Designing a minibinder against peptide deformylase

The target is peptide deformylase from Bacillota: MAVREIIVDGDDRLRKKARPVDNIADPKIQQIVDDMIDTLYATGNGVGLAAVQVGILKRIFVIDLQDGKGLKVYINPEIIDRQGSQCNQEGCLSLPGFWGEVIRPAKVTVRAFDRNGKQFEQTATGLGAICISHETDHLNGILFKDLVISEEEAARFKQK

The starting binder is: QRSLDPPDYASPDPIEAAESVFRGLRAEVARARLRLLTPDYAEVEAVRRDGTVSILAELERQDDGRFLLTGYERDGVFFLVRPIYF

The two are predicted to dock like this:
């Protein structure tokens, strides 16, 4: 179990598409998951982390919204439904000091495997929908800065 | 691992904190209702006279033991009020 270095914007790995995990039970995959959890908590203030942010091009992310519901591991995640819209400020551990308003689905349903290889579906709204969308984009080489809208656009959205 | 520093979760009432938020948002509130409480987090609902929820407030306990608003849902729309690293 080790804290890994979080790579920052400018590193080409953040723009690559991550590959599926073939064998979830592989001890190397389990070690990556353990290290990602340690790395997320070492930040003190991050609520999500994708494997690509620690230089591992595998379709894994972890989330702890700090809402008392604990840490959740998502392996081979797929957003299977999106409903509605919300507009909120985002930041990213790989873009320190950069903040921007992003439109996301208000509600998402994600299908994934947990670290024990069990498939699950989760429907999330609010903060959870933002986090799942943000982390899924990382797996496809998309950074939130690509989606930032102007402050004027954000203000118009929030007036409705 | 999250800090579970014991002195702060027996501290200021998250319902009182949320009631201040509801007044600031000029919410229709007949009563505040605690929905979830953990050592570091609370959810409080603004409930109308007809029993429906007008606002769901999300609050985090600060180092001084007081709960502070982090986001809220109003009319099905979520509003985040502090910066978050996703």
């Amino acid at each position: 179990m080790a804290v890994r270095e979080i790579i920052v914007d400018g590193d080409d790995r953040l723009r690559k598409k991550a590959r599926p995990v073939d064998n979830i039970a592989d001890p190397k995959i389990q070690q990556i998951v353990d290290d990602m959890i340690d790395t997320l908590y070492a930040t003190g203030n991050g609520v999500g982390l994708a494997a690509v942010q620690v230089g591992i091009l595998k379709r894994i992310f972890v989330i702890d919204l700090q809402d008392g519901k604990g840490l959740k591991v998502y392996i081979n995640p797929e957003i299977i439904d999106r409903q509605g819209s919300q507009c909120n400020q985002e930041g990213c551990l790989s873009l320190p000091g950069f903040w921007g308003e992003v439109i996301r689905p208000a509600k998402v349903t994600v299908r994934a495997f947990d670290r024990n290889g069990k498939q699950f579906e989760q429907t999330a709204t609010g903060l959870g929908a933002i986090c799942i969308s943000h982390e899924t984009d990382h797996l496809n080489g998309i950074l939130f800065k690509d989606l930032v809208i102007s402050e004027e656009e954000a203000a118009r959205f929030k007036q409705k | 691992q999250r800090s579970l520093d014991p002195p702060d979760y027996a501290s200021p009432d998250p319902i009182e904190a949320a009631e201040s938020v509801f007044r600031g948002l000029r919410a229709e509130v007949a009563r505040a209702r605690l929905r979830l409480l953990t050592p570091d987090y609370a959810e409080v609902e603004a409930v109308r006279r007809d029993g429906t929820v007008s606002i769901l407030a999300e609050l985090e306990r600060q180092d001084d033991g007081r709960f502070l608003l982090t986001g809220y849902e109003r009319d099905g729309v979520f509003f985040l009020v502090r910066p978050i690293y996703f």

All structures and binding outcomes here are computed, and none is measured.

The first variant pairs R2P with F86I. Binder R2 has no lasting target contact, while F86, the C-terminal residue, sits in a pocket formed by target V47, E90, L127, I130, C131 and H134. Neither design is predicted to be the clearly better binder, so the start remains the reference, the best design so far. I86 keeps target E90, C131 and H134, loses the other pocket residues and adds a backbone hydrogen bond to G48, which may offset the reduced packing.

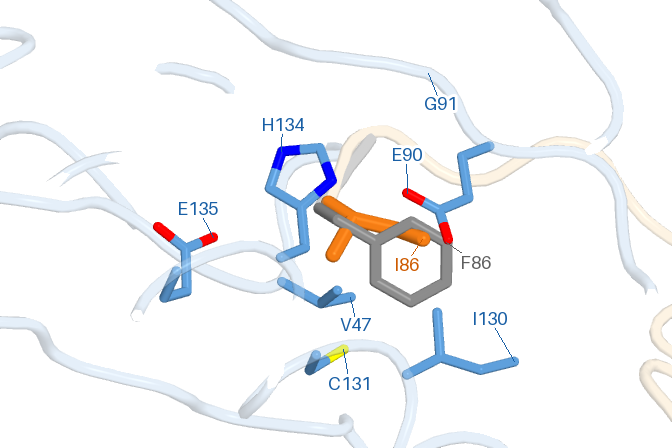
F86I among target V47, E90, G91, I130, C131, H134 and E135, with the old side chain gray, the new one orange and target residues blue. Dashes in these pictures mark polar contacts in a single prediction; the text counts only contacts that most of the models share.

P83K replaces a proline in the binder's C-terminal loop that rests on target W99. With this swap, the modelled complex seems more tightly bound, and the variant becomes the reference. K83 touches both W99 and Q89 of the target, probably because its long side chain can span them. Binder L80 also gains target L127 and binder Y85 gains target P96, although the F86 backbone loses its hydrogen bond to target H134.

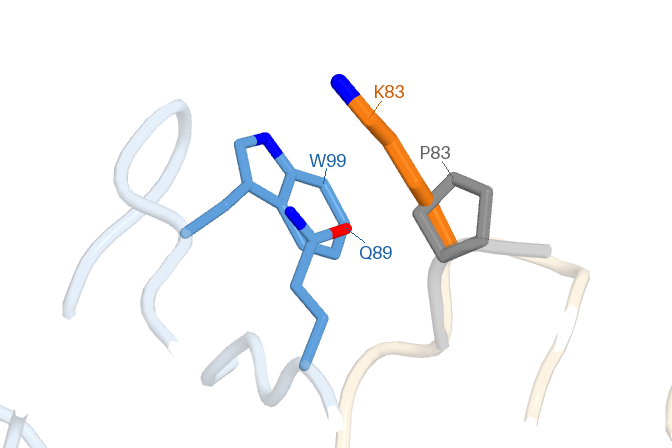
P83K beside target Q89 and W99.

K83T puts a short, branched residue where lysine meets target Q89 and W99. The prediction is a large regression from the reference, so K83 stays. T83 only grazes Q89 and leaves W99, which binder Q1 now touches. Binder Y85 also loses target N45, P96 and G97. Threonine seems unable to cover the tryptophan as lysine or proline can, and may unsettle the neighbouring loop.

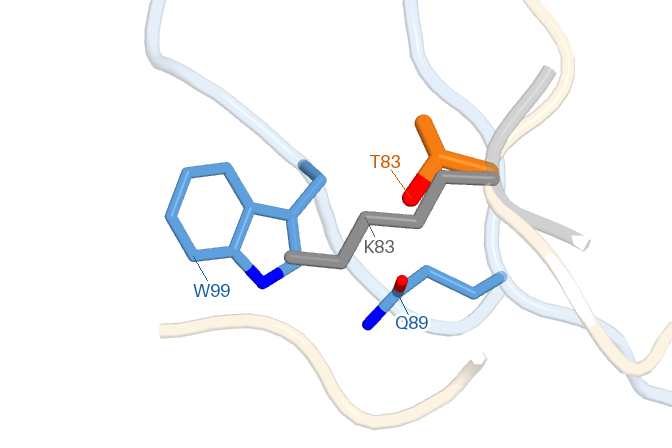
K83T with target Q89 and W99.

F86Y adds a hydroxyl to the binder ring enclosed by target V47, L127, I130 and their neighbours. According to the prediction, this makes the binder far worse at holding the target, and the swap is dropped. Y86 keeps the same contacts, while binder F79 loses target K158 and binder L80 loses target L127. The pocket contacts do not explain so large a loss, but burying a polar hydroxyl in a largely nonpolar space may be costly.

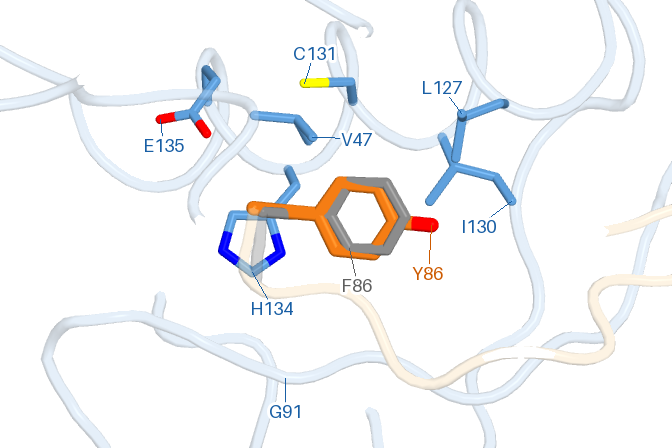
F86Y among target V47, G91, L127, I130, C131, H134 and E135.

F78H and F79Y change neighbours on the binder's fifth strand. F78 lies against target G126, L127 and I130 and bonds to N88 through its backbone, while binder F79 touches target K158. Of the two designs, the reference is by far the better predicted binder, and it stays. The variant cannot be placed reliably on the target. The smaller, more polar histidine may suit the nonpolar helix surface poorly, though its effect cannot be separated from that of F79Y.

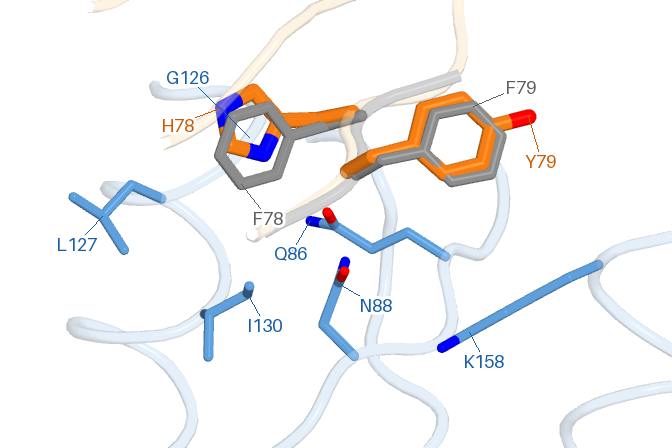
F78H and F79Y laid onto the reference's pose, with target Q86, N88, G126, L127, I130 and K158.

L36R comes with Y85Q. L36, on the binder's first strand, only brushes target D67. Binder Y85 touches target N45, G91, C92, L93, P96 and W99 and hydrogen-bonds to the V47 and G97 backbones. With these swaps, the modelled complex seems more tightly bound, and both enter the reference. R36 bonds to the backbone of target D67 and lies against K69 despite their like charges. Q85 gives up target N45, P96 and G97 but bonds to the C92 backbone, and binder F79 leaves target K158. The new hydrogen bonds may outweigh these losses, but neither swap can be credited alone.

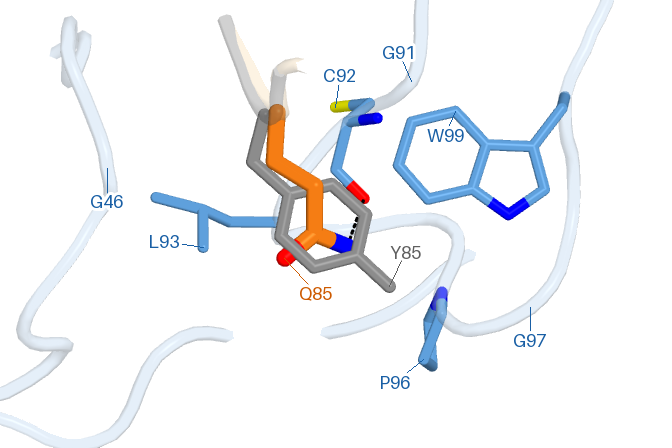
Y85Q among target G46, G91, C92, L93, P96, G97 and W99.

The next variant combines L80Y and F86Y. L80, on the binder's fifth strand, touches target N88 and L127, and binder F86 fills the pocket. In predicted binding, the pair falls far behind the reference and is discarded. There is no dependable pose from which to read contacts. F86Y was already very damaging alone, so this says little about tyrosine at position 80.

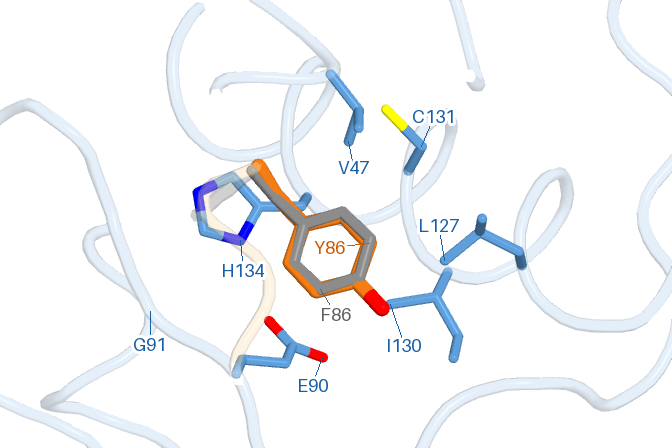
F86Y with target V47, E90, G91, L127, I130, C131 and H134.

K83D and Q85L alter the binder's loop, where K83 meets target Q89 and W99 and binder Q85 bonds to target C92. The prediction leaves the binder worse at holding the target, so neither is kept. D83 retains only W99, and L85 keeps the packing but loses the C92 bond, while binder F79 regains target K158. The shorter reach or reversed charge at 83 could be responsible, as could the missing amide at 85.

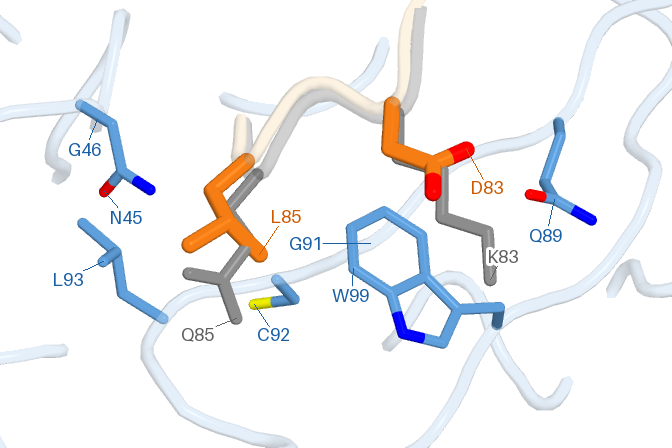
Q85L and K83D near target N45, G46, Q89, G91, C92, L93 and W99.

R36A and Q85M replace the side chains that bond to the target backbone at D67 and C92, respectively. Between this variant and the reference, the better predicted binder is the reference, which stands. A36 makes no lasting contact. M85 reaches target N45 but lacks the C92 bond, and the backbone of binder F86 regains its bond to target H134. The result fits a role for the hydrogen bonds of R36 and Q85 without showing which matters more.

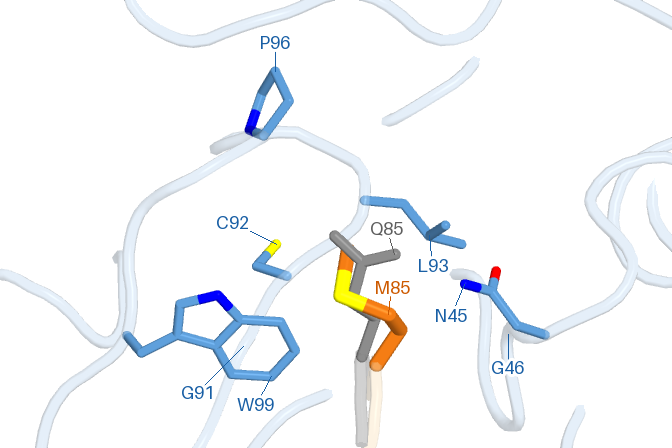
Q85M among target N45, G46, G91, C92, L93, P96 and W99.

L80M and I84L exchange one nonpolar side chain for another at each site. Both old residues touch target L127, with L80 also on target N88 and I84 on target V47. The computed complex seems more loosely bound, and the reference is retained. M80 loses L127, L84 keeps the isoleucine's contacts, and binder F86 adds a backbone bond to target L93. Poorer packing at 80 is a plausible cause, though the altered shape at 84 may contribute.

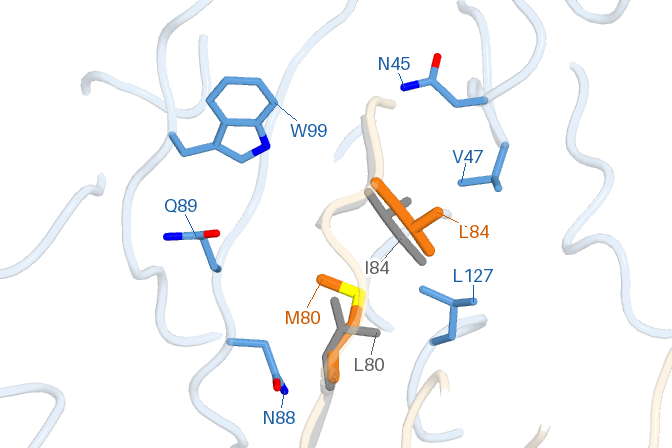
I84L and L80M with target N45, V47, N88, Q89, W99 and L127.

L80S is paired with Q85M, changing the leucine against target N88 and L127 and the glutamine bonded to target C92. The predicted result is a large step back, and both swaps are dropped. No trustworthy pose emerges. Since Q85M appeared earlier in a milder loss, suspicion falls on serine, which lacks leucine's nonpolar bulk.

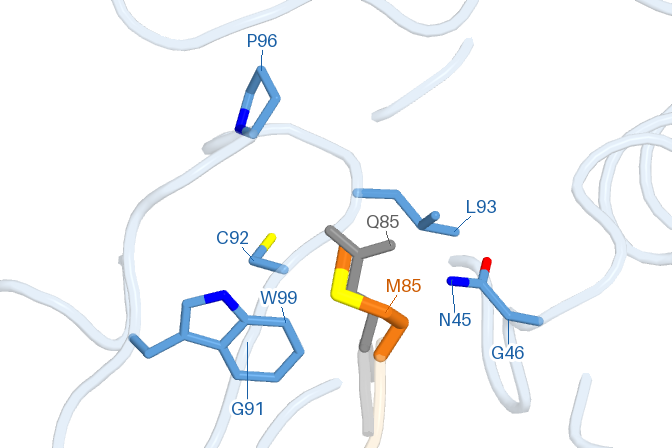
Q85M beside target N45, G46, G91, C92, L93, P96 and W99.

R36D with L80S reverses the charge next to target D67 and K69 and shortens the side chain on target N88 and L127. According to the prediction, the binder holds the target far less well, so the reference stays. Again the binder's placement is uncertain. Aspartate could be repelled by target D67, but L80S is common to this loss and the previous one and may suffice.

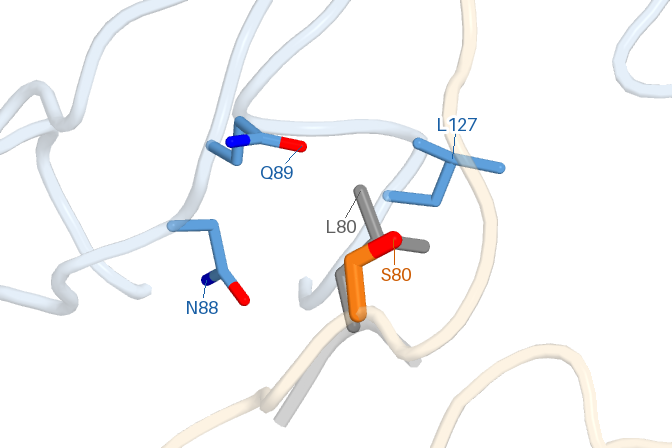
L80S near target N88, Q89 and L127.

Y41E changes a tyrosine on the binder's second strand that rests on target D67. Of the two designs, the reference is predicted to bind much better, and Y41 is kept. E41 still touches D67, but binder R36 loses target K69 and binder Q85 no longer packs against target C92. A carboxylate in place of a broad neutral ring is probably unfavorable beside an aspartate.

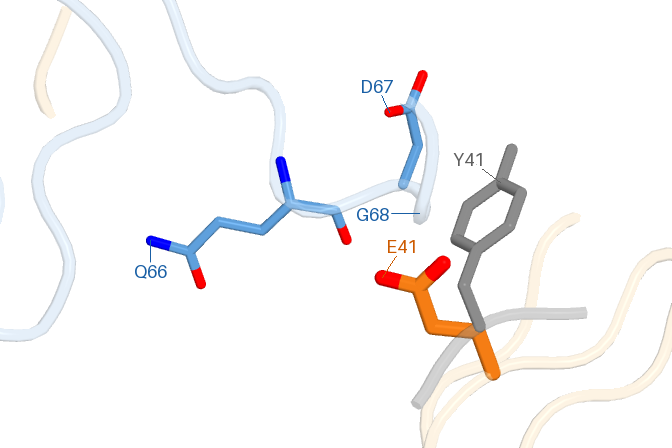
Y41E beside target Q66, D67 and G68.

F78Y and I84V come together. F78 covers target G126, L127 and I130, while binder I84 touches target V47 and L127. With this pair, the modelled complex seems more tightly bound, and the variant becomes the reference. Y78 keeps the same contacts, V84 lets go of L127, and binder K83 leaves target Q89. The backbone of binder F86 gains hydrogen bonds to target Q53 and L93. A smaller residue at 84 may let the terminus settle better, but either swap could account for the gain.

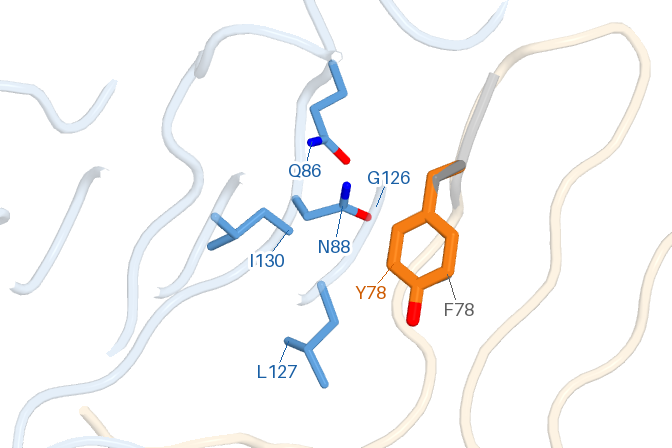
F78Y with target Q86, N88, G126, L127 and I130.

L80N puts a polar side chain of similar size where leucine touches target N88 and L127. This is a large predicted regression from the reference, and L80 stays. N80 keeps its backbone bond to N88 but packs against neither residue. Binder Y78 loses target I130, and binder V84 its bond to target G91. Further away, binder Y41 gains target Q66 and G68, and binder E43 forms a salt bridge with target K69 as R36 stops packing there. Leucine's nonpolar contact seems to help position the whole binder.

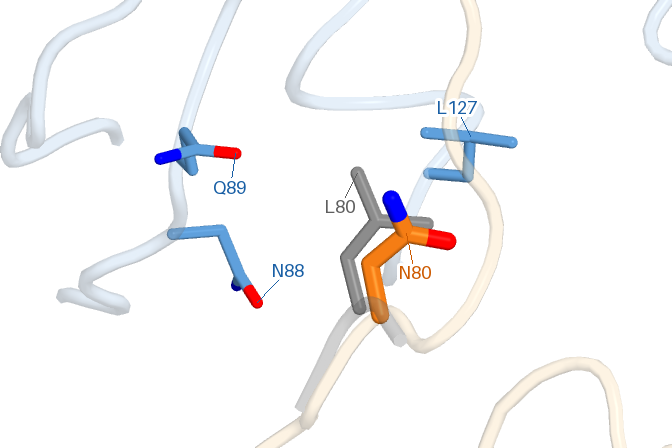
L80N near target N88, Q89 and L127.

The best design carries L36R, F78Y, P83K, I84V and Y85Q. It has a confidently modelled interface and is predicted to bind far better than the start: QRSLDPPDYASPDPIEAAESVFRGLRAEVARARLRRLTPDYAEVEAVRRDGTVSILAELERQDDGRFLLTGYERDGVYFLVRKVQF

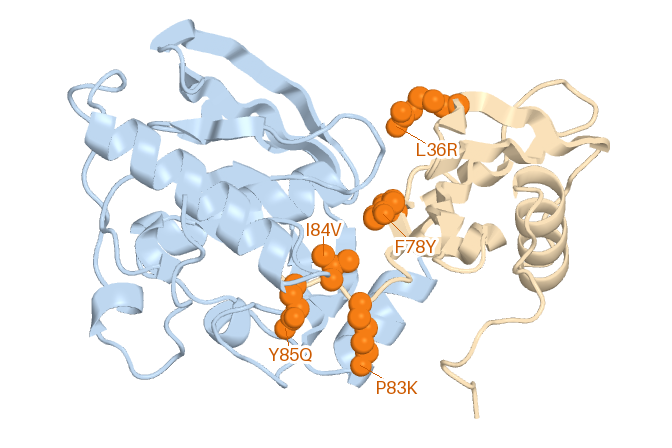
The whole final complex, with the target pale blue, the binder pale orange and the side chains that differ from the start as orange spheres.

The predictions favor a binder whose residues 84 to 86 form backbone hydrogen bonds with target V47, G91 and L93, ending in a nonpolar side chain in the pocket by I130, C131 and H134. Phenylalanine suits binder position 86, and isoleucine appears tolerated. They also favor a long lysine at 83 over target W99, leucine at 80 against target N88 and L127, and tyrosine at 41 beside target D67. Arginine at 36 and glutamine at 85, both donating hydrogen bonds to the target backbone, are supported as a pair, as are aromatic tyrosine at 78 and small, nonpolar valine at 84.

The clearest things the predictions argue against are tyrosine at 86, threonine at 83, asparagine at 80 and glutamate at 41. Serine at 80, histidine at 78 and aspartate at 36 or 83 also look unfavorable, though that evidence comes only from combined swaps.